Researcher: The target is HypA, a hydrogenase maturation factor from Gammaproteobacteria: MHELSLLWSVRETLEEQALEHKFSKVVQVTLEIGRLACVETAALRFCFDTVMKDSLAENAELVILEIKGVGICRQCGERSEMESLYIPCTHCGSLHVELVQGIGMKIKDLIVI

The starting binder is an antibody Fv: VH: QVQLQESGPGLVKPSETLSLTCTVSGFSFLFVKGHWVRQAPGKGLEWLGVINVNGDTHYNTPFTSRLTISVDTSKNQFSLKLSSVTAADTAVYYCARERLGAIDHWGQGTLVTVSS VL: EIVLTQSPDFQSVTPKEKVTITCRASQSIIFLLHWYQQKPDQSPKLLIKHASMLASGIPSRFSGSGSGTDFTLTINSLEAEDAATYYCQQSYSKRGTFGQGTKLEIK

Computed backbone of the complex, before any changes:
């Protein structure tokens, strides 16, 4: 399950950050998840507590922020909000749209002790 | 390079205490756990116990009265003591590292024989 | 106590064939099951973590699946070097336990 792999990557990042910045407990994790990232938030929430069990983020609150998909049309140069991958430019109908936002996941903020 | 190496006597007399040390290198003890696992000749893997950097331990139920696992982070070591040994404790003893919920590295193992 | 029961205990296999090994847990362990390979006179080596995640450096012919109580290790197109004993292990409880092992031999 790709959500599972994402969460284990998050835990690894938290541990690396804790070593670098010398904190030992995470009480909140805020994730930015792109609308086009093909990530089901229900699956993330279901797996989060299990992945973080016995870690520095055990019992931490998970906050998920959705980030809009945005593409720039190579034909007309206009920006379009995108609900899914591979849709035409909303201004000119061109299929040559470069995705510039909403395609990934990242850790936005942590609350630590 | 992550490395774990077991050391200690290869021969222990019945009723005495088996004592082993795992020396580790190539990683921070923070956020990892140390495991001890043994394997009697021709048999499967038997989990003994686990310790974290804070000294918190969990032992396999049959060993709770005889087993002590300890950690010394200043020496990059964790250790096993098994008291009142019998021939049934003859085995290869492994130390191993758990990171991100799975045991990802193992020592080479050391054979301990319990014999008169 | 969580008991892991592997099947089969032993299998003699031909190179290039697909091999399936199962592990059944006595209660749900969600996805907290790991697979290890142990070749004769060697330490165990992590193959699969968390039911389905391939460990670093492990060939893609190995795969894992399952959740809850029933888990499977699959070797697609067996190679001679895969002759070994395979163990499942759970980390759901703080007292990690191993299955009894499955020995694969090459015909």
């Amino acid at each position: 399950m790709h959500e599972l792999s994402l969460l284990w990557s998050v835990r690894e990042t938290l541990e690396e950050q804790a070593l670098e910045h010398k904190f030992s407990k995470v009480v909140q994790v805020t994730l930015e998840i792109g609308r086009l990232a093909c990530v089901e938030t229900a699956a993330l929430r279901f797996c989060f507590d299990t992945v973080m069990k016995d870690s520095l983020a055990e019992n931490a609150e998970l906050v998920i922020l959705e980030i809009k998909g945005v593409g720039i049309c190579r034909q007309c140069g206009e920006r379009s909000e995108m609900e899914s991958l591979y849709i035409p430019c909303t201004h000119c109908g061109s299929l040559h749209v470069e995705l510039v936002q909403g395609i990934g996941m990242k850790i936005k903020d942590l609350i630590v002790i | 390079q992550v490395q774990l190496q077991e050391s200690g006597p290869g021969l222990v007399k019945p009723s005495e205490t088996l004592s082993l040390t795992c020396t580790v290198s190539g990683f921070s003890f923070l956020f990892v756990k140390g495991h001890w696992v043994r394997q009697a000749p021709g048999k499967g893997l038997e989990w003994l116990g686990v310790i974290n950097v804070n000294g918190d331990t969990h032992y396999n139920t049959p060993f709770t009265s005889r087993l002590t696992i300890s950690v010394d982070t200043s020496k990059n070591q964790f250790s096993l003591k098994l008291s009142s040994v019998t021939a049934a404790d003859t085995a290869v003893y492994y130390c191993a590292r758990e990171r991100l919920g799975a045991i990802d590295h193992w020592g080479q193992g050391t054979l301990v024989t319990v014999s008169s | 106590e969580i008991v892991l029961t592997q099947s089969p205990d032993f299998q003699s296999v031909t190179p290039k064939e697909k091999v399936t090994i199962t592990c059944r847990a006595s209660q749900s362990i969600i996805f907290l099951l790991h697979w290890y390979q142990q070749k004769p006179d060697q330490s165990p080596k992590l193959l699969i973590k968390h039911a389905s995640m391939l460990a670093s450096g492990i060939p893609s012919r190995f795969s894992g699946s399952g959740s809850g109580t029933d888990f499977t290790l699959t070797i697609n197109s067996l190679e001679a070097e895969d002759a070994a004993t395979y163990y499942c292990q759970q980390s759901y409880s703080k007292r990690g336990t191993f299955g009894q092992g499955t020995k694969l031999e090459i015909k």

Where do they meet?

Modeller: Every structure and binding outcome here comes from computational prediction, not measurement. Numbering is sequential along each chain, without an antibody scheme.

The site is mostly helical. The heavy-chain loops cover target W8, R11, E12, E15, A18 and L19 and reach loop residues D54 and L56. The light-chain loops meet target L4, S5, W8, C47, T50, V51 and K53. The starting Fv is our template until a variant beats it.

Researcher: What does heavy-chain F31Y do?

Modeller: This CDR-H1 phenylalanine rests against target E15, A18, L19 and L56. The predicted effect is strongly negative, and the variant has no reliable placement on the target. Tyrosine adds only a hydroxyl, so the spot probably lacks either room or a hydrogen-bond partner for it.

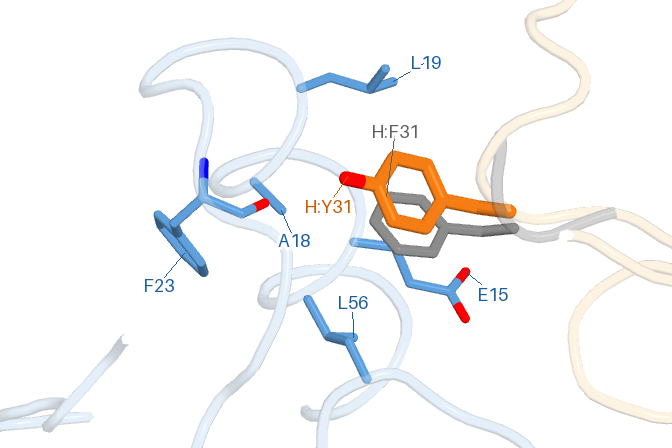
Heavy-chain F31Y, with the old side chain gray, the new one orange, and target E15, A18, L19, F23 and L56 blue. Dashes in these pictures mark polar contacts in a single prediction; the text follows the consensus of the predictions, so the two can differ.

Researcher: And the opposite exchange, light-chain Y92F?

Modeller: This CDR-L3 tyrosine makes a backbone hydrogen bond to target K53. Predicted binding is essentially unchanged, so the template stays. Phenylalanine keeps that bond, which suggests the hydroxyl contributes little.

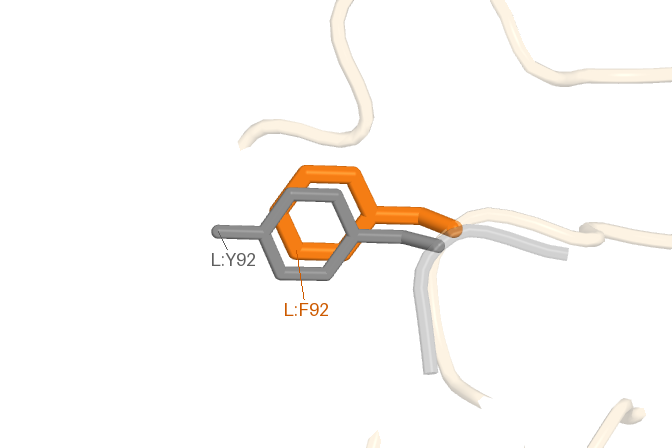
Light-chain Y92F, with no target residue near enough to be drawn.

Researcher: How does light-chain H50S fare?

Modeller: The histidine, in CDR-L2, lies against target W8. The variant comes out far ahead in the prediction and becomes the template. Serine hydrogen-bonds to W8 and touches target L4. Light-chain K49 now reaches W8 too, and light-chain I30 meets target T50. The smaller side chain may let the surfaces settle closer while giving the indole a polar partner.

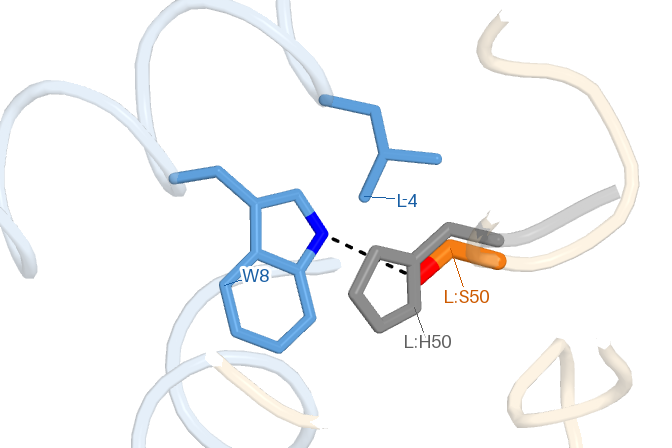
Light-chain H50S beside target L4 and W8.

Researcher: What about light-chain S50G?

Modeller: That removes the side chain touching target L4 and bonding to W8. Predicted binding is reduced, so serine stays. Glycine only grazes L4, the hydrogen bond is gone, and light-chain M53 loses its L4 contact. Small size alone seems insufficient: the hydroxyl probably matters, and glycine may also loosen the loop.

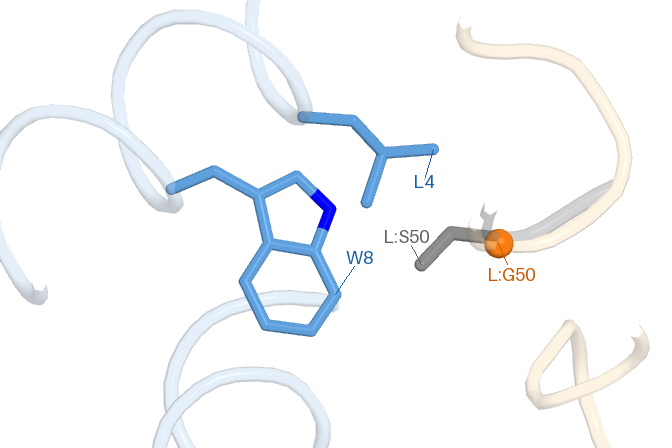
Light-chain S50G beside target L4 and W8.

Researcher: What happens with heavy-chain F31L?

Modeller: Leucine replaces the ring lying on target E15, A18, L19 and L56. This variant is much less likely to bind, by the model, and no dependable complex emerges. Leucine is hydrophobic too, so the patch appears to need the breadth and flatness of phenylalanine.

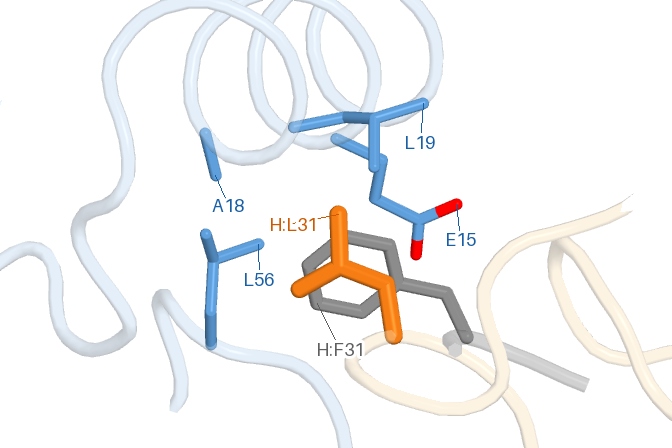
Heavy-chain F31L among target E15, A18, L19 and L56.

Researcher: And on the other chain, light-chain F31T?

Modeller: This CDR-L1 phenylalanine contacts target L4, C47, T50 and V51, bridging two helical stretches. The predicted effect is sharply negative, and the binding geometry becomes uncertain. Threonine is probably too short and polar to fill this largely nonpolar patch.

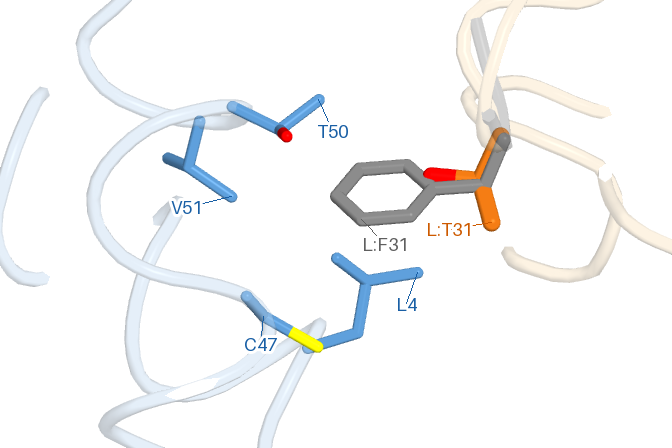
Light-chain F31T, overlaid on the template's pose, with target L4, C47, T50 and V51.

Researcher: What comes of heavy-chain R99Y?

Modeller: The arginine, in CDR-H3, forms a salt bridge with target E12. The variant falls far behind in the prediction, with no trustworthy docking. Tyrosine has no positive charge to offer the glutamate, which is a likely cause.

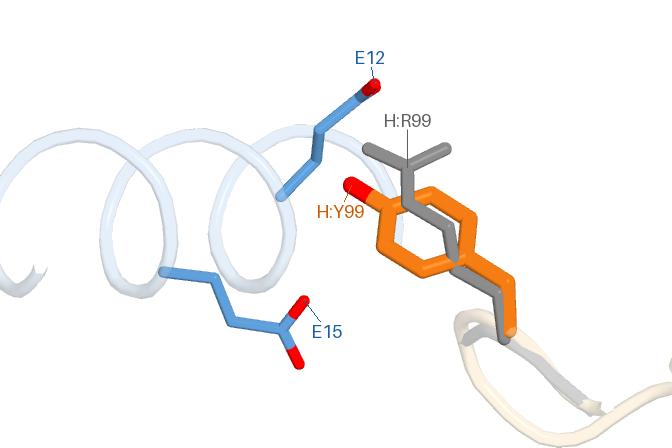
Heavy-chain R99Y, overlaid on the template's pose, with target E12 and E15.

Researcher: Suppose light-chain F31S and K94P come together?

Modeller: The phenylalanine covers target L4, C47, T50 and V51, while the CDR-L3 lysine only brushes target D54. Predicted binding is greatly reduced, and the model cannot place the Fv with confidence. Serine could leave the patch unfilled, and proline could distort its loop, but this round cannot separate the two.

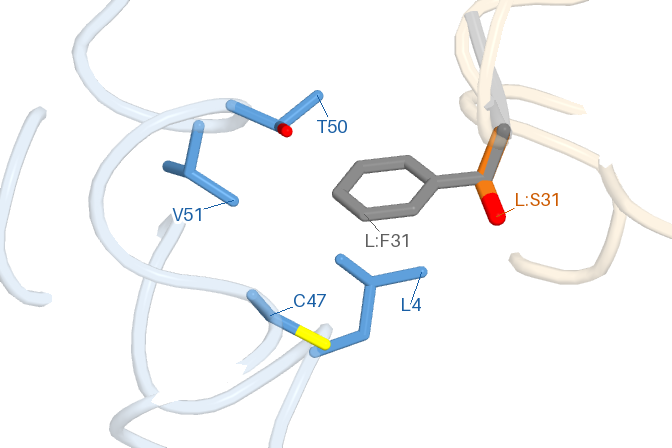
Light-chain F31S, overlaid on the template's pose, with target L4, C47, T50 and V51.

Researcher: How about heavy-chain L30T with G101A?

Modeller: The CDR-H1 leucine touches target L19, and the CDR-H3 glycine scarcely reaches target W8 and R11. The predicted effect is positive, and both mutations enter the template. Threonine keeps the L19 contact, alanine sits against W8, and light-chain L32 also gains contact with W8. The added methyl may fill a small gap beside the tryptophan, though neither mutation is tested alone.

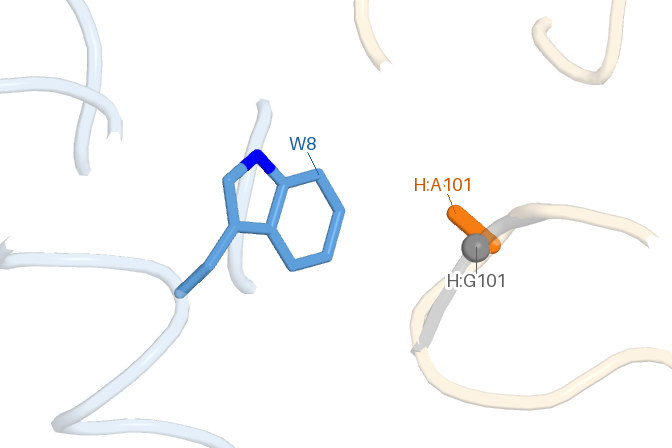
Heavy-chain G101A beside target W8.

Researcher: What do light-chain I30L and Y92F do as a pair?

Modeller: The CDR-L1 isoleucine contacts target T50. The tyrosine now leans on target K53 as well as making its backbone bond. The pair comes out behind in the prediction and is dropped. Both new residues keep those contacts, so the contacts do not explain the loss. Y92F was neutral alone, which points toward I30L, but that was on an earlier template.

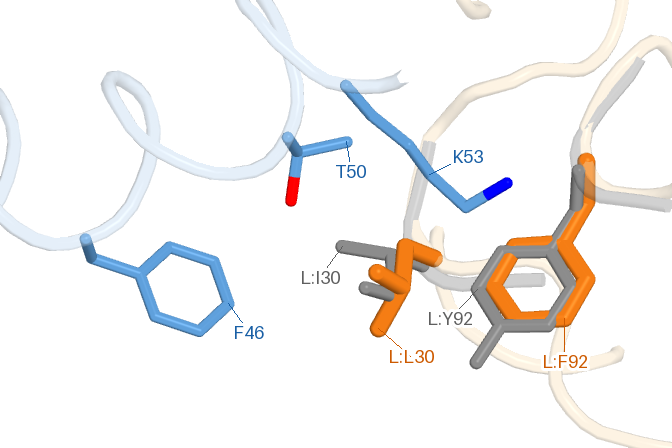
Light-chain I30L and Y92F with target F46, T50 and K53.

Researcher: And light-chain F31W?

Modeller: A larger ring system replaces the phenyl on target L4, C47, T50 and V51. Predicted binding is markedly reduced. Tryptophan keeps those partners and adds target W8, but light-chain I30, L32 and Y92 lose their packing against target T50, W8 and K53, respectively. Its bulk plausibly props the interface open, gaining a local contact at its neighbours' expense.

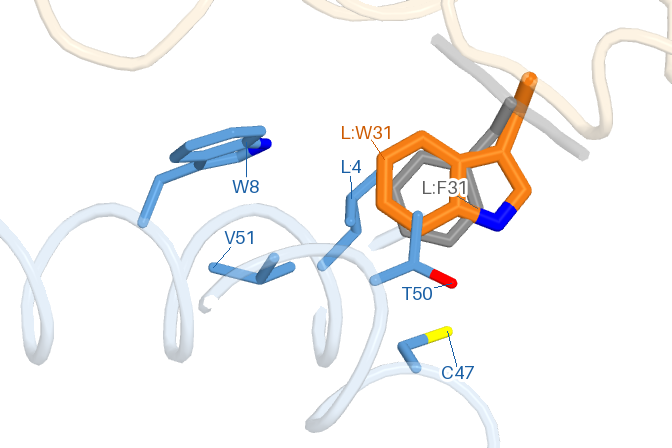
Light-chain F31W among target L4, W8, C47, T50 and V51.

Researcher: What follows from heavy-chain K33R with light-chain S50L?

Modeller: The CDR-H1 lysine forms a salt bridge with target D54, and the serine touches target L4 and bonds to W8. By the model, this variant is far less likely to bind, and its position on the target is unresolved. Leucine cannot make serine's hydrogen bond and may crowd W8. Arginine keeps the charge but changes the reach and shape, so either mutation could be responsible.

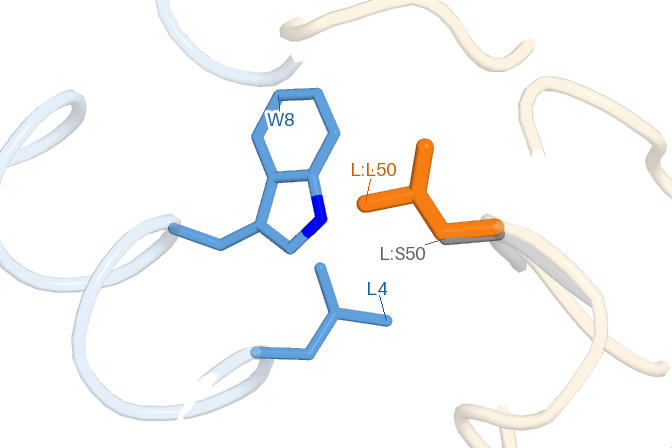
Light-chain S50L, overlaid on the template's pose, with target L4 and W8.

Researcher: How does light-chain F31E compare with the template?

Modeller: It puts a carboxylate where the ring meets target L4, C47, T50 and V51. The predicted effect is strongly negative. Glutamate merely skims target M1 and L4 and loses the other contacts, probably because burying a charge in that patch is costly.

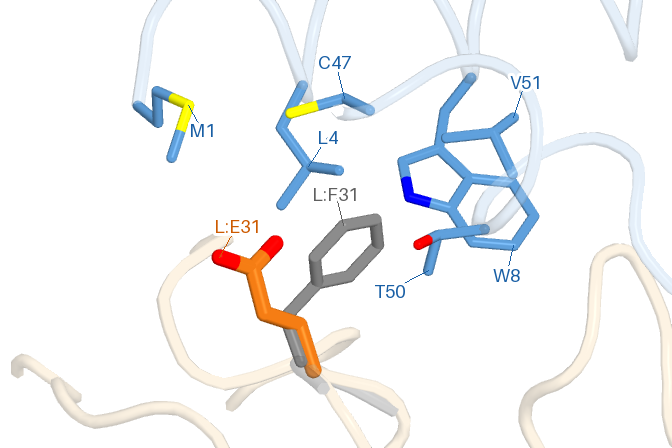
Light-chain F31E with target M1, L4, W8, C47, T50 and V51.

Researcher: What about heavy-chain T30W plus light-chain F31N?

Modeller: The threonine rests on target L19, and the phenylalanine on target L4, C47, T50 and V51. The variant comes out far behind in the prediction, without a credible bound arrangement. Given the other replacements of light-chain F31, losing the ring could be enough. The effect of the tryptophan remains unknown.

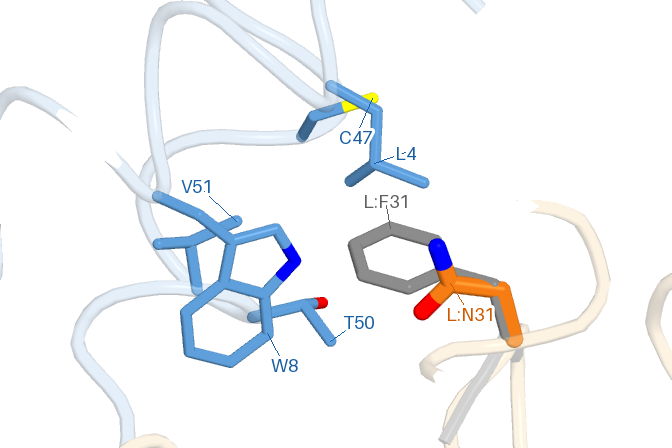
Light-chain F31N, overlaid on the template's pose, with target L4, W8, C47, T50 and V51.

Researcher: And heavy-chain R99V?

Modeller: The arginine both lies against target E12 and pairs with its charge. Predicted binding is severely reduced, and the model settles on no convincing complex. Small valine fares like bulky tyrosine, which suggests that what matters is a positive charge on a long side chain.

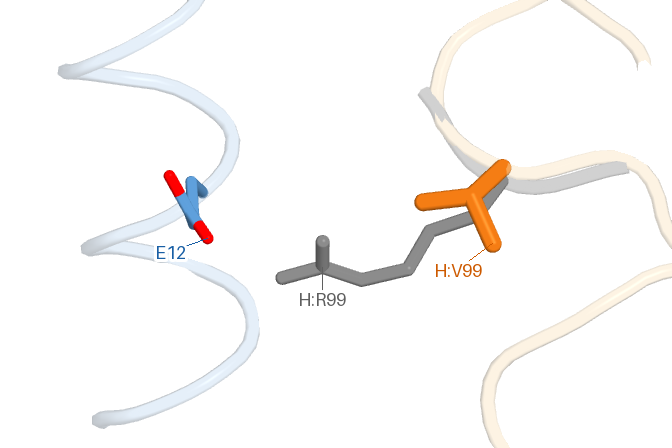
Heavy-chain R99V, overlaid on the template's pose, with target E12.

Researcher: What does light-chain S52L do?

Modeller: This CDR-L2 serine sits at the rim, in marginal contact with target M1 and L4. Predicted binding is improved, and the mutation joins the template. Leucine also only grazes those residues, so the contacts do not account for the gain. A nonpolar side chain may simply suit these nonpolar neighbours.

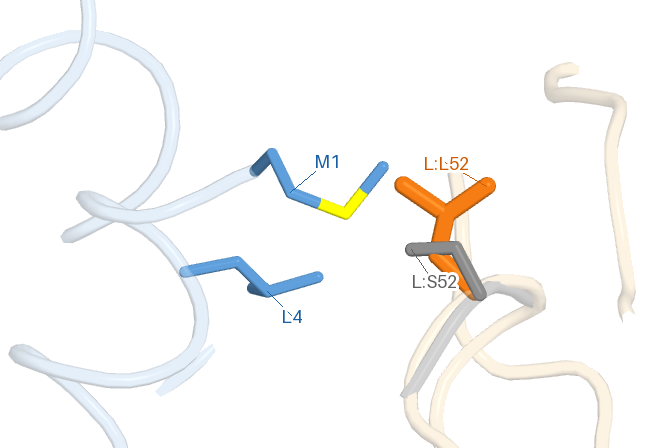
Light-chain S52L near target M1 and L4.

Researcher: Which design is best overall?

Modeller: The one carrying heavy-chain L30T and G101A with light-chain H50S and S52L: VH: QVQLQESGPGLVKPSETLSLTCTVSGFSFTFVKGHWVRQAPGKGLEWLGVINVNGDTHYNTPFTSRLTISVDTSKNQFSLKLSSVTAADTAVYYCARERLAAIDHWGQGTLVTVSS VL: EIVLTQSPDFQSVTPKEKVTITCRASQSIIFLLHWYQQKPDQSPKLLIKSALMLASGIPSRFSGSGSGTDFTLTINSLEAEDAATYYCQQSYSKRGTFGQGTKLEIK

It comes out far ahead of the start in the prediction, with a confidently modelled interface. Target D54 now forms its salt bridge with light-chain K94 instead of heavy-chain K33.

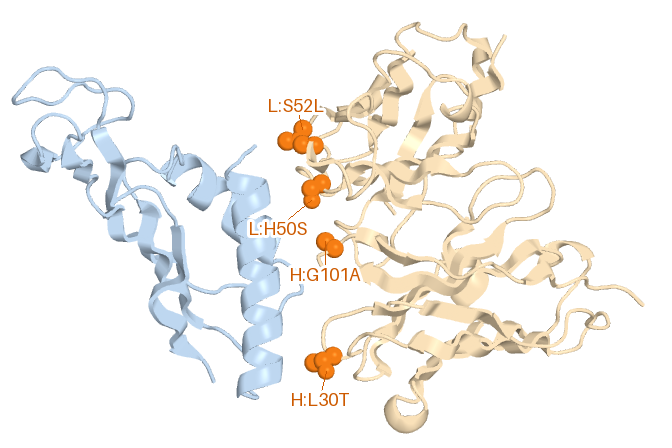
The whole final complex, with the target pale blue, the binder pale orange, and side chains that differ from the start as orange spheres.

Researcher: So what does this target want from a binder?

Modeller: The predictions favor phenylalanine at two anchors: heavy-chain F31 on target E15, A18, L19 and L56, and light-chain F31 on target L4, C47, T50 and V51. They also favor heavy-chain R99 paired with target E12.

Around target W8, they prefer a small hydrogen-bonding residue, light-chain S50, amid close packing from heavy-chain L100 and A101 and light-chain L32, K49 and M53. The alanine is supported only together with heavy-chain T30. At the rim, leucine is preferred to serine at light-chain 52.

They argue against tyrosine or leucine at heavy-chain 31, against small polar, charged or larger residues at light-chain 31, and against removing the charge at heavy-chain 99. At light-chain 50, they disfavor both a bulkier side chain and none at all.